# Editing a nanobody against an Hpt domain-containing protein

The target is an Hpt domain-containing protein from Eisenbacteria bacterium.

Target sequence: MDQSNTLIDHSHLEDVSGGDREFEAELMQEFVGSTPRLISDLAQAIVVGDVKRVEISSHTIKGSCRSLGAVLMADPCFQIEKAAREGSLENAPELLQQVQQQFDALCHYIERTWNVKAA

Starting nanobody, numbered sequentially: QVQLQESGGGLVQPGGSLRLSCAASGLGDRKYNLGWFRQAPGKEREFVAMIGKTGKNTDYADSVKGRFTISRDNGKNTVYLQMDSLKPEDTAVYYCAAARVVFVGGPIGYLVKSWGQGTQVTVSS

Predicted starting complex, target first:
């Protein structure tokens, strides 16, 4: 299984887009443009210890990732969400680092594959 | 500026059909999805259908799936809504919309950038 297929589940993406490459590019552009703010909001919620805000922010990022088929990025978001729902932010800083790392890799892949530019 | 002009509304009996048209101009580089929303008296405007820039990607509200079909003719910059098996609850003003795709709390949604003036559809026995 190559790393590109692992970053985005292309079967899922085709189900969402109907194979419409320009629609996919529009989704990718929106994702790369909007997600930095969402990650920053999540980071801030972790710093201040706002457990409910962490749960909501990580849920939102997870949802966007799953809509695109970005399963590797969705997983640490889900782990943050689950722990926050249980009242714990103990591992949230390390998991946030994984979210950022996956987002950076995904942006690079998106730029190459759909010819969009990260903001 | 994006301008949207609807036509094709009217009065029809339950079970009947109508075809709405929307002529779009000012789209520039075709960066907008085109589609339809509707507003019944006393209700909020609700999503009906959307079609992507190339005409391949379509999206429908659950209440109209299987009965309505959206299509797009980019040669004329026109979007169509074929409405079959119409019901009294389909009565509304139908608005053409030009929209960008966004994420709404995670799921894919639409941010409408331009609206048409609306066309009345009345389904009455």
């Amino acid at each position: 299984m190559d790393q590109s297929n692992t970053l985005i589940d292309h079967s899922h993406l085709e189900d969402v887009s109907g194979g419409d490459r320009e629609f996919e590019a529009e989704l990718m552009q929106e994702f790369v443009g909007s997600t930095p703010r969402l990650i920053s909001d999540l980071a801030q919620a972790i710093v201040v210890g706002d457990v409910k805000r962490v749960e909501i922010s990580s849920h939102t990022i997870k949802g966007s990732c799953r809509s695109l088929g970005a399963v590797l990025m969705a997983d640490p978001c889900f782990q943050i969400e689950k722990a926050a729902r249980e009242g714990s932010l103990e591992n949230a800083p390390e998991l946030l680092q994984q979210v950022q790392q996956q987002f950076d890799a995904l942006c690079h892949y998106i730029e190459r594959t759909w010819n969009v530019k990260a903001a | 500026q994006v301008q949207l002009q609807e036509s094709g509304g009217g009065l029809v009996q339950p079970g009947g059909s109508l075809r709405l048209s929307c002529a779009a101009s000012g789209l520039g580089d075709r960066k907008y999805n085109l589609g339809w929303f509707r507003q019944a008296p006393g209700k909020e405007r609700e999503f009906v259908a959307m079609i992507g820039k190339t005409g391949k990607n379509t999206d429908y509200a659950d209440s109209v799936k299987g009965r309505f079909t959206i299509s797009r003719d980019n040669g004329k910059n026109t979007v169509y809504l074929q409405m079959d098996s119409l019901k009294p609850e389909d009565t509304a003003v139908y608005y053409c919309a030009a929209a960008r795709v966004v994420f709404v709390g995670g799921p894919i949604g639409y941010l409408v950038k331009s609206w048409g003036q609306g066309t009345q559809v009345t389904v009455s026995s």

All structures and binding outcomes here are computed, not measured.

## Step 1: p.Gly106His/p.Ile108Val

Problem: In the binder's CDR3, the Gly106 backbone hydrogen-bonds to target Ser67, and Ile108 rests against target Leu27 and Ser67. Does p.Gly106His/p.Ile108Val affect binding at all?

Solution: Yes, it is predicted to weaken it greatly, so the starting design remains the baseline. No reliable pose emerges, leaving no contacts to explain the loss.

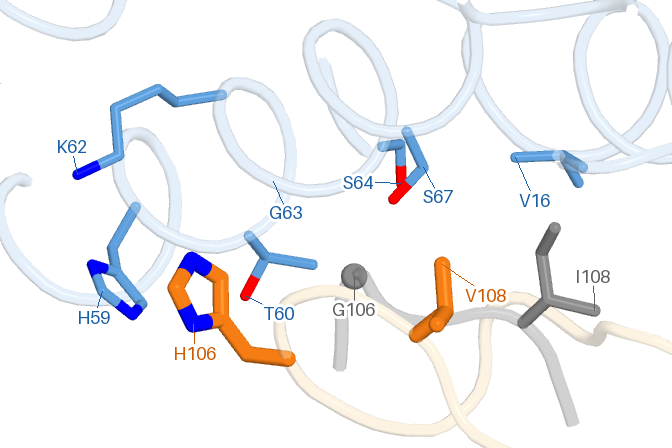
Edits p.Gly106His/p.Ile108Val near target Ser64 and Ser67, with old side chains gray, new ones orange and target residues blue. The close-ups each come from a single predicted structure, whose polar contacts are dashed; the text counts only contacts that most of the models share.

## Step 2: p.Asn57Arg/p.Ala99Pro

Problem: Binder Asn57, in CDR2, hydrogen-bonds with target Ser17 and Asp20 and touches Phe23; CDR3's Ala99 grazes target Glu26. Would p.Asn57Arg/p.Ala99Pro make a stronger or weaker candidate?

Solution: Stronger, by prediction, and it becomes the baseline. Arg57 bonds to the target's Val16 backbone and lies against Ser17, Asp20 and Phe23, while Pro99 makes no lasting contact. Arginine may suit this acidic neighborhood, though neither edit is tested alone.

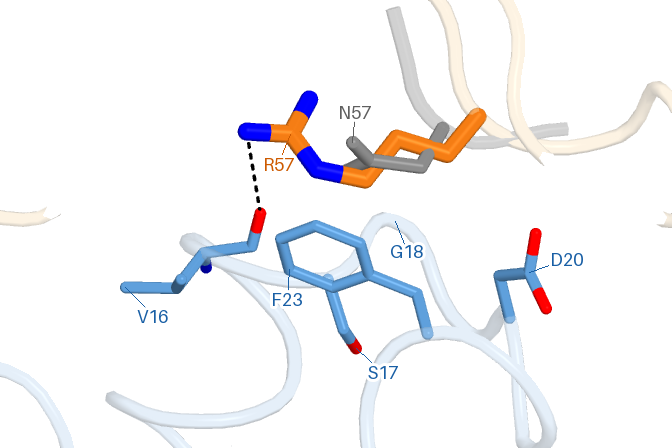
Edit p.Asn57Arg beside target Val16, Ser17, Asp20 and Phe23.

## Step 3: p.Gly52Ser/p.Pro107Lys

Problem: CDR2's Gly52 has no consistent partner, and CDR3's Pro107 brushes target Ser67. If we introduce p.Gly52Ser/p.Pro107Lys, should we expect improvement?

Solution: Yes, improvement is expected, and both edits carry forward. Ser52 hydrogen-bonds to target Asp20, while Lys107 still only brushes Ser67. Binder Gly106 gains a backbone bond to target Ser64, although binder Phe103 loses contact with Ser67. The added hydrogen bonds plausibly help.

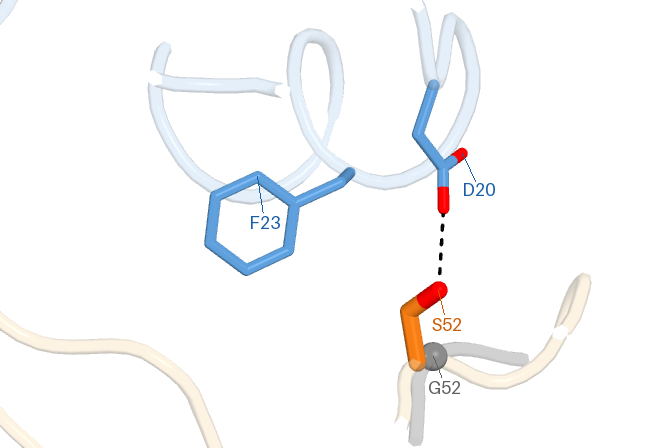
Edit p.Gly52Ser beside target Asp20 and Phe23.

## Step 4: p.Asn33Gln/p.Val101Ile

Problem: CDR1's Asn33 hydrogen-bonds to target Glu26, and CDR3's Val101 meets target Phe23 and Leu27. Does p.Asn33Gln/p.Val101Ile make the binder stickier?

Solution: No, it is modelled as far less sticky, and the baseline stands. Ile101 adds contact with Glu26, but Gln33 loses the hydrogen bond. This spot may lack room for longer side chains.

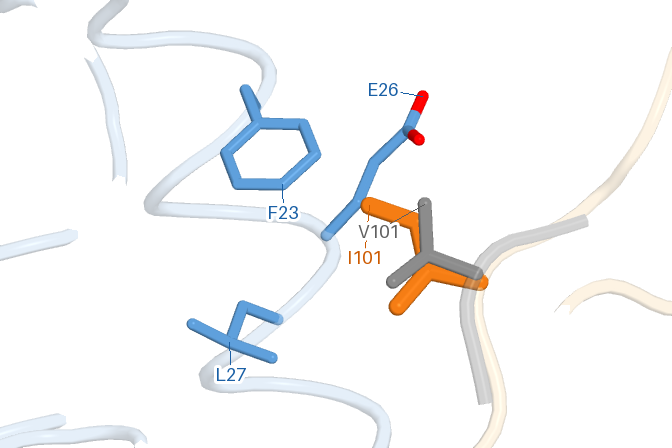
Edit p.Val101Ile against target Phe23, Glu26 and Leu27.

## Step 5: p.Phe103Trp/p.Gly106Gln

Problem: CDR3's Phe103 sits among target Glu30, Phe31, Ser64 and Leu68, while Gly106 bonds to target Ser64 and Ser67. Does the nanobody bind better with p.Phe103Trp/p.Gly106Gln?

Solution: No, predicted binding is much worse, and both edits are dropped. Trp103 bonds to the target's Leu27 backbone; Gln106 touches target Gly63 but loses the Ser64 bond. Lacking a side chain, glycine may let the loop approach this helix more closely.

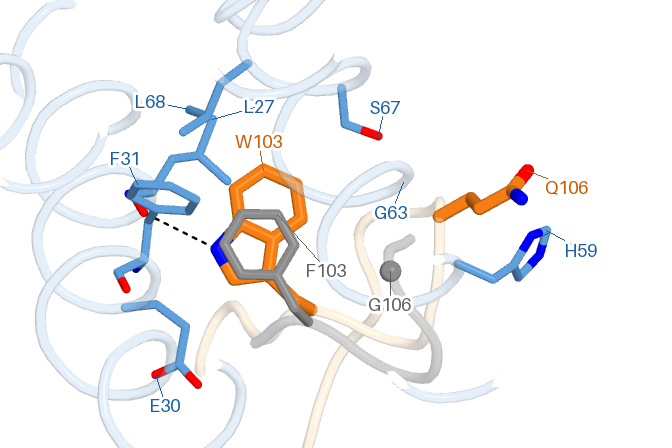
Edits p.Phe103Trp/p.Gly106Gln near target Leu27, Phe31, Gly63 and Ser67.

## Step 6: p.Lys53Tyr/p.Arg57Val

Problem: CDR2's Lys53 forms a salt bridge with target Glu26, and Arg57 bonds to the target's Val16 backbone. Imagine the baseline with only p.Lys53Tyr/p.Arg57Val added. How would its affinity compare?

Solution: Computed affinity is far lower, so the baseline holds. The pose changes: the Tyr53 backbone bonds to target Asp15, and Val57 meets target His12 and Val16. Removing two positive charges may unseat CDR2 from its acidic patch.

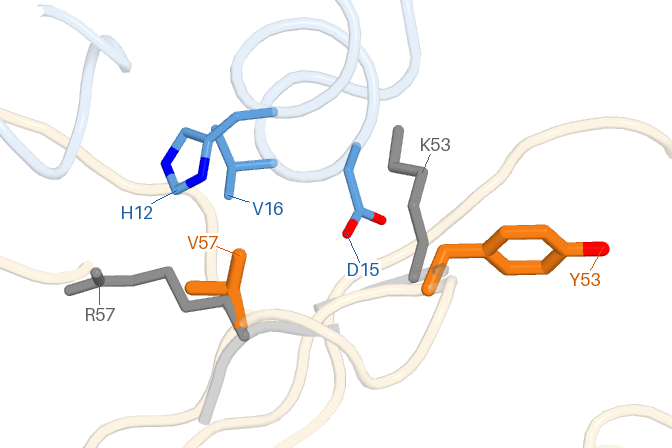
Edits p.Lys53Tyr/p.Arg57Val near target His12, Asp15 and Val16, with the old binder overlaid on the new pose.

## Step 7: p.Arg57Gln/p.Phe103Tyr

Problem: Binder Arg57 contacts target Val16, Ser17 and Phe23, and Phe103 adjoins target Phe31. Does p.Arg57Gln/p.Phe103Tyr do anything to binding?

Solution: Not really; the prediction is neutral, and the baseline stays. Gln57 bonds to the target backbone at Val16 and Gly18, and Tyr103 at Leu27 while retaining the ring's contacts. Both may preserve the old roles, or their effects may cancel.

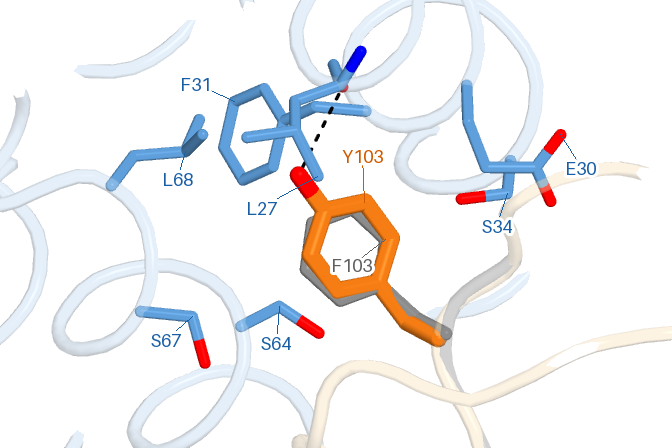
Edit p.Phe103Tyr among target Leu27, Glu30, Phe31 and Leu68.

## Step 8: p.Val102Phe/p.Phe103Leu

Problem: Binder Val102 leans on target Glu30, and Phe103 reaches across to target Ser64 and Leu68. Is p.Val102Phe/p.Phe103Leu a stronger or weaker candidate?

Solution: Weaker, the prediction suggests, and it is set aside. Phe102 still meets Glu30, but Leu103 loses Ser64 and Leu68 while gaining Leu27. Binder Arg100 also loses its salt bridge to Glu30. Leucine may be too short to span both helices.

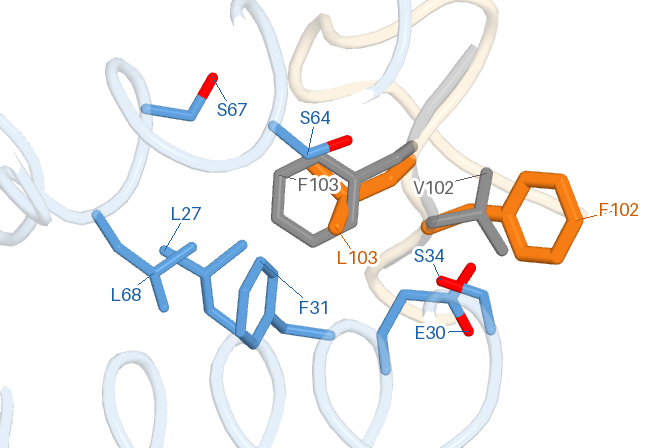
Edits p.Val102Phe/p.Phe103Leu near target Glu30, Phe31, Ser64 and Leu68.

## Step 9: p.Lys53Trp/p.Arg57Asn

Problem: Binder Lys53 pairs with target Glu26, and Arg57 with the target's Val16 backbone. Should we expect p.Lys53Trp/p.Arg57Asn to improve the binder?

Solution: No, expect a steep decline; the baseline is kept. The pose is too uncertain to interpret, though the same two positive charges disappear as in step 6.

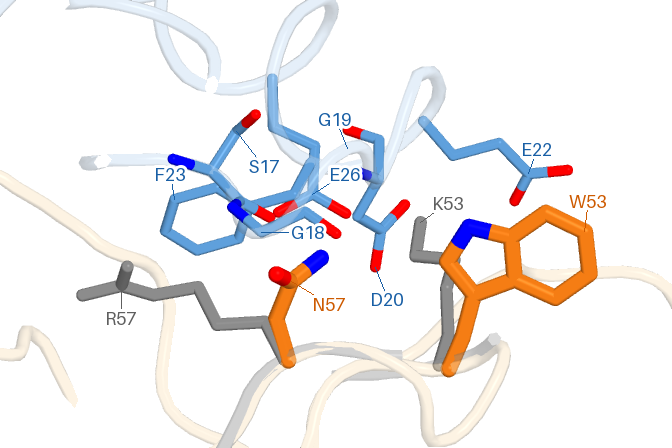
Edits p.Lys53Trp/p.Arg57Asn, overlaid on the earlier pose, near target Asp20, Glu22 and Glu26.

## Step 10: p.Ser52Arg/p.Gly105His

Problem: Binder Ser52 hydrogen-bonds to target Asp20, and CDR3's Gly105 skims target Thr60. Is the nanobody stickier with p.Ser52Arg/p.Gly105His?

Solution: No, it is predicted to be much less sticky, and neither edit is kept. His105 still skims Thr60. Arg52 forms a salt bridge with Asp20, but binder Thr54 and Lys56 lose their hold on that residue. The bulky arginine may displace its neighbors.

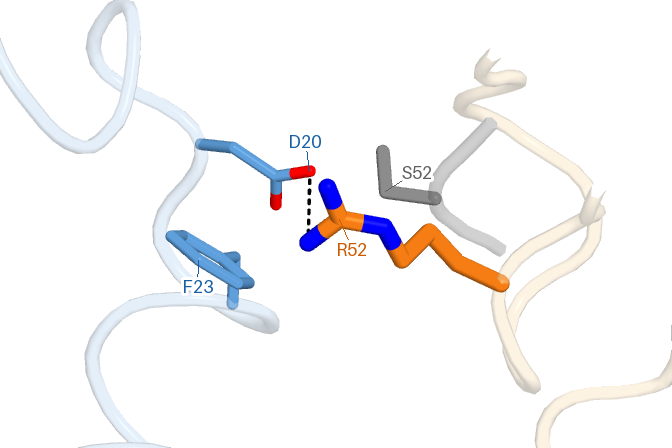
Edit p.Ser52Arg beside target Asp20 and Phe23.

## Step 11: p.Asn33Phe/p.Gly105Asp

Problem: Binder Asn33 bonds to target Glu26, while Gly105 lightly meets target Thr60. Is binding better with p.Asn33Phe/p.Gly105Asp?

Solution: No, modelled binding is far worse, leaving the baseline unchanged. Phe33 lies against target Phe23 and Glu26 without the hydrogen bond, and Asp105 gains nothing. The binder also loses Lys53's salt bridge and Phe103's contact with target Leu68. Depriving Glu26 of polar partners probably hurts, as might adding negative charge.

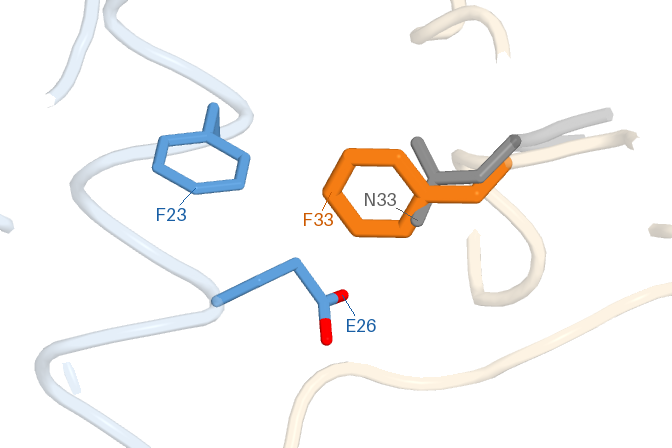
Edit p.Asn33Phe against target Phe23 and Glu26.

## Step 12: p.Ser52Lys/p.Lys53Gln

Problem: Binder Ser52 and Lys53 engage target Asp20 and Glu26, respectively. How would a version differing only by p.Ser52Lys/p.Lys53Gln compare in affinity?

Solution: Its predicted affinity is far lower, so it is discarded. Lys52 meets target Phe23, and Gln53 cannot keep the salt bridge. Binder Thr54 now bonds to target Glu22, and positions 52, 54 and 56 all release Asp20. Again, a long residue at 52 seems disruptive.

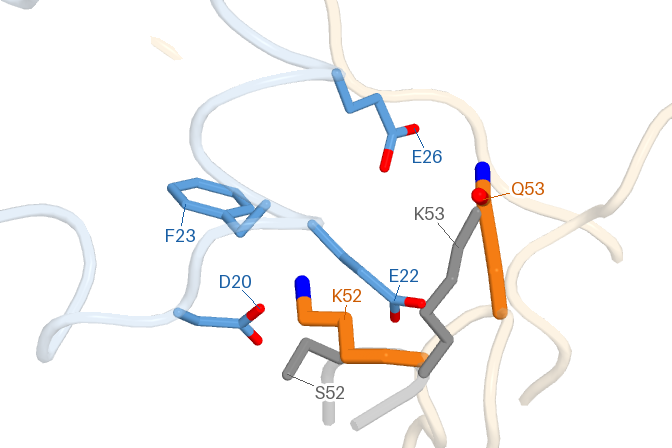
Edits p.Ser52Lys/p.Lys53Gln near target Asp20, Glu22, Phe23 and Glu26.

## Step 13: p.Phe103Tyr/p.Ile108Phe

Problem: Binder Phe103 spans target Phe31 and Leu68, and Ile108 spans target Leu27 and Ser67. Does p.Phe103Tyr/p.Ile108Phe change binding at all?

Solution: Yes, it weakens computed binding, and the baseline remains. Tyr103 bonds to the Leu27 backbone but loses Leu68; Phe108 trades Ser67 for target Val16. Since tyrosine appears tolerated in step 7, bulk at 108 is the likelier, though unproven, cause.

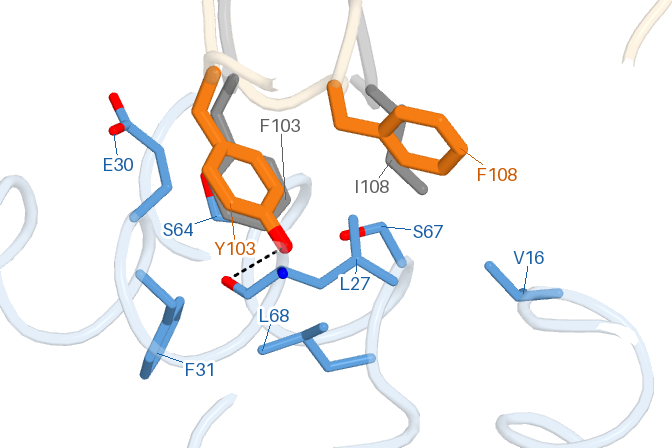
Edits p.Phe103Tyr/p.Ile108Phe near target Val16, Leu27, Ser67 and Leu68.

## Step 14: p.Lys53Arg/p.Pro99Ala

Problem: Binder Lys53 bridges to target Glu26, and Pro99 has no regular partner. Would p.Lys53Arg/p.Pro99Ala give a stronger or weaker candidate?

Solution: Stronger, according to the prediction, making it the new baseline. Arg53 and CDR1's Lys31 both form salt bridges with target Glu22, and the binder's Val101 backbone bonds to Glu26. The restored Ala99 makes no persistent contact, and binder Arg100 loses its Glu30 bridge. Charge pairing at Glu22 may outweigh that loss, though removing proline could also relax CDR3.

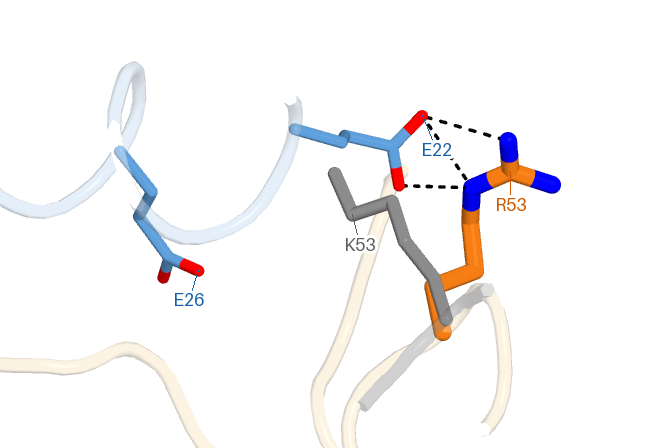
Edit p.Lys53Arg beside target Glu22 and Glu26.

## Step 15: p.Thr54Ser/p.Arg57Asn

Problem: Binder Thr54 bonds to target Asp20 and nestles against it and Glu22; Arg57 bonds to target Val16. Should p.Thr54Ser/p.Arg57Asn bring improvement?

Solution: No, a large decline is expected, and the baseline stands. Ser54 keeps the hydrogen bond but loses the packing, Asn57 bonds to the target backbone at Val16 and Ser17, and binder Lys31 loses its salt bridge. Threonine's methyl group and arginine's charge may both matter.

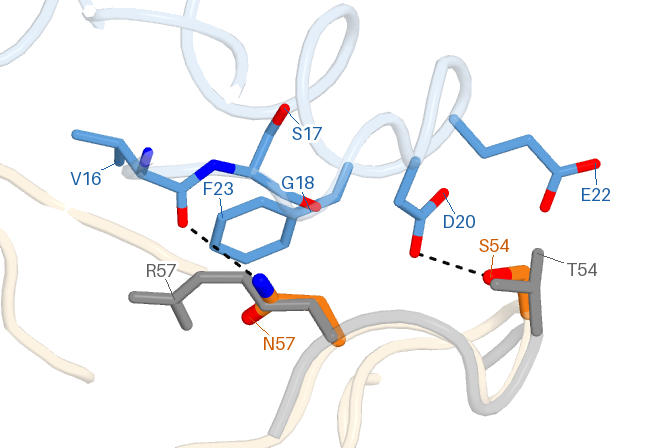
Edits p.Thr54Ser/p.Arg57Asn near target Val16, Ser17, Asp20 and Glu22.

## The combined edits: p.Gly52Ser/p.Lys53Arg/p.Asn57Arg/p.Pro107Lys

The best design comes from step 14. It is predicted to bind far better than the start, with a confidently modelled interface.

Final sequence: QVQLQESGGGLVQPGGSLRLSCAASGLGDRKYNLGWFRQAPGKEREFVAMISRTGKRTDYADSVKGRFTISRDNGKNTVYLQMDSLKPEDTAVYYCAAARVVFVGGKIGYLVKSWGQGTQVTVSS

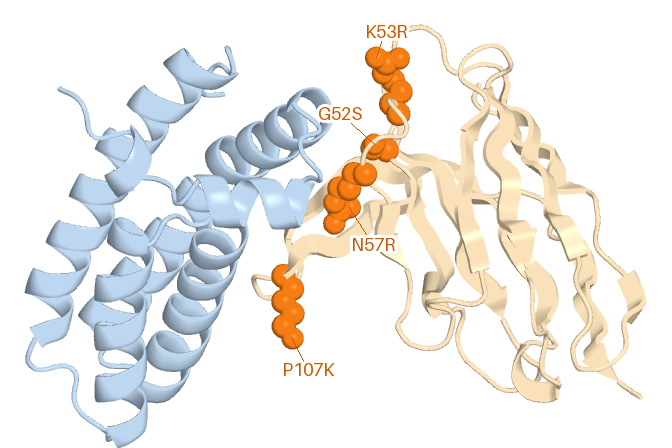
The final complex, with the target pale blue, the binder pale orange and side chains that differ from the start as orange spheres.

## What this target wants

Because edits come in pairs, preferences at single positions are inferences.

Facing target Asp20, Glu22 and Glu26, the predictions favor well-placed hydrogen-bond donors and positive charges: compact Asn33, Ser52 and Thr54 on the binder, alongside Lys31, Arg53 and Lys56. Binder position 57 favors a long polar side chain reaching the target's Val16 backbone, either arginine or possibly glutamine.

Across the helical surface around target Leu27, Phe31 and Leu68, they favor phenylalanine at binder position 103, flanked by modestly sized hydrophobic Val101, Val102 and Ile108. Binder Gly106 supplies backbone bonds to target Ser64 and Ser67.

They disfavor variants with long residues at 52, uncharged ones at 53, larger ones at 33, or replacements for Gly105, Gly106 or Ile108. Even a new salt bridge appears a poor trade when neighboring contacts are lost with it.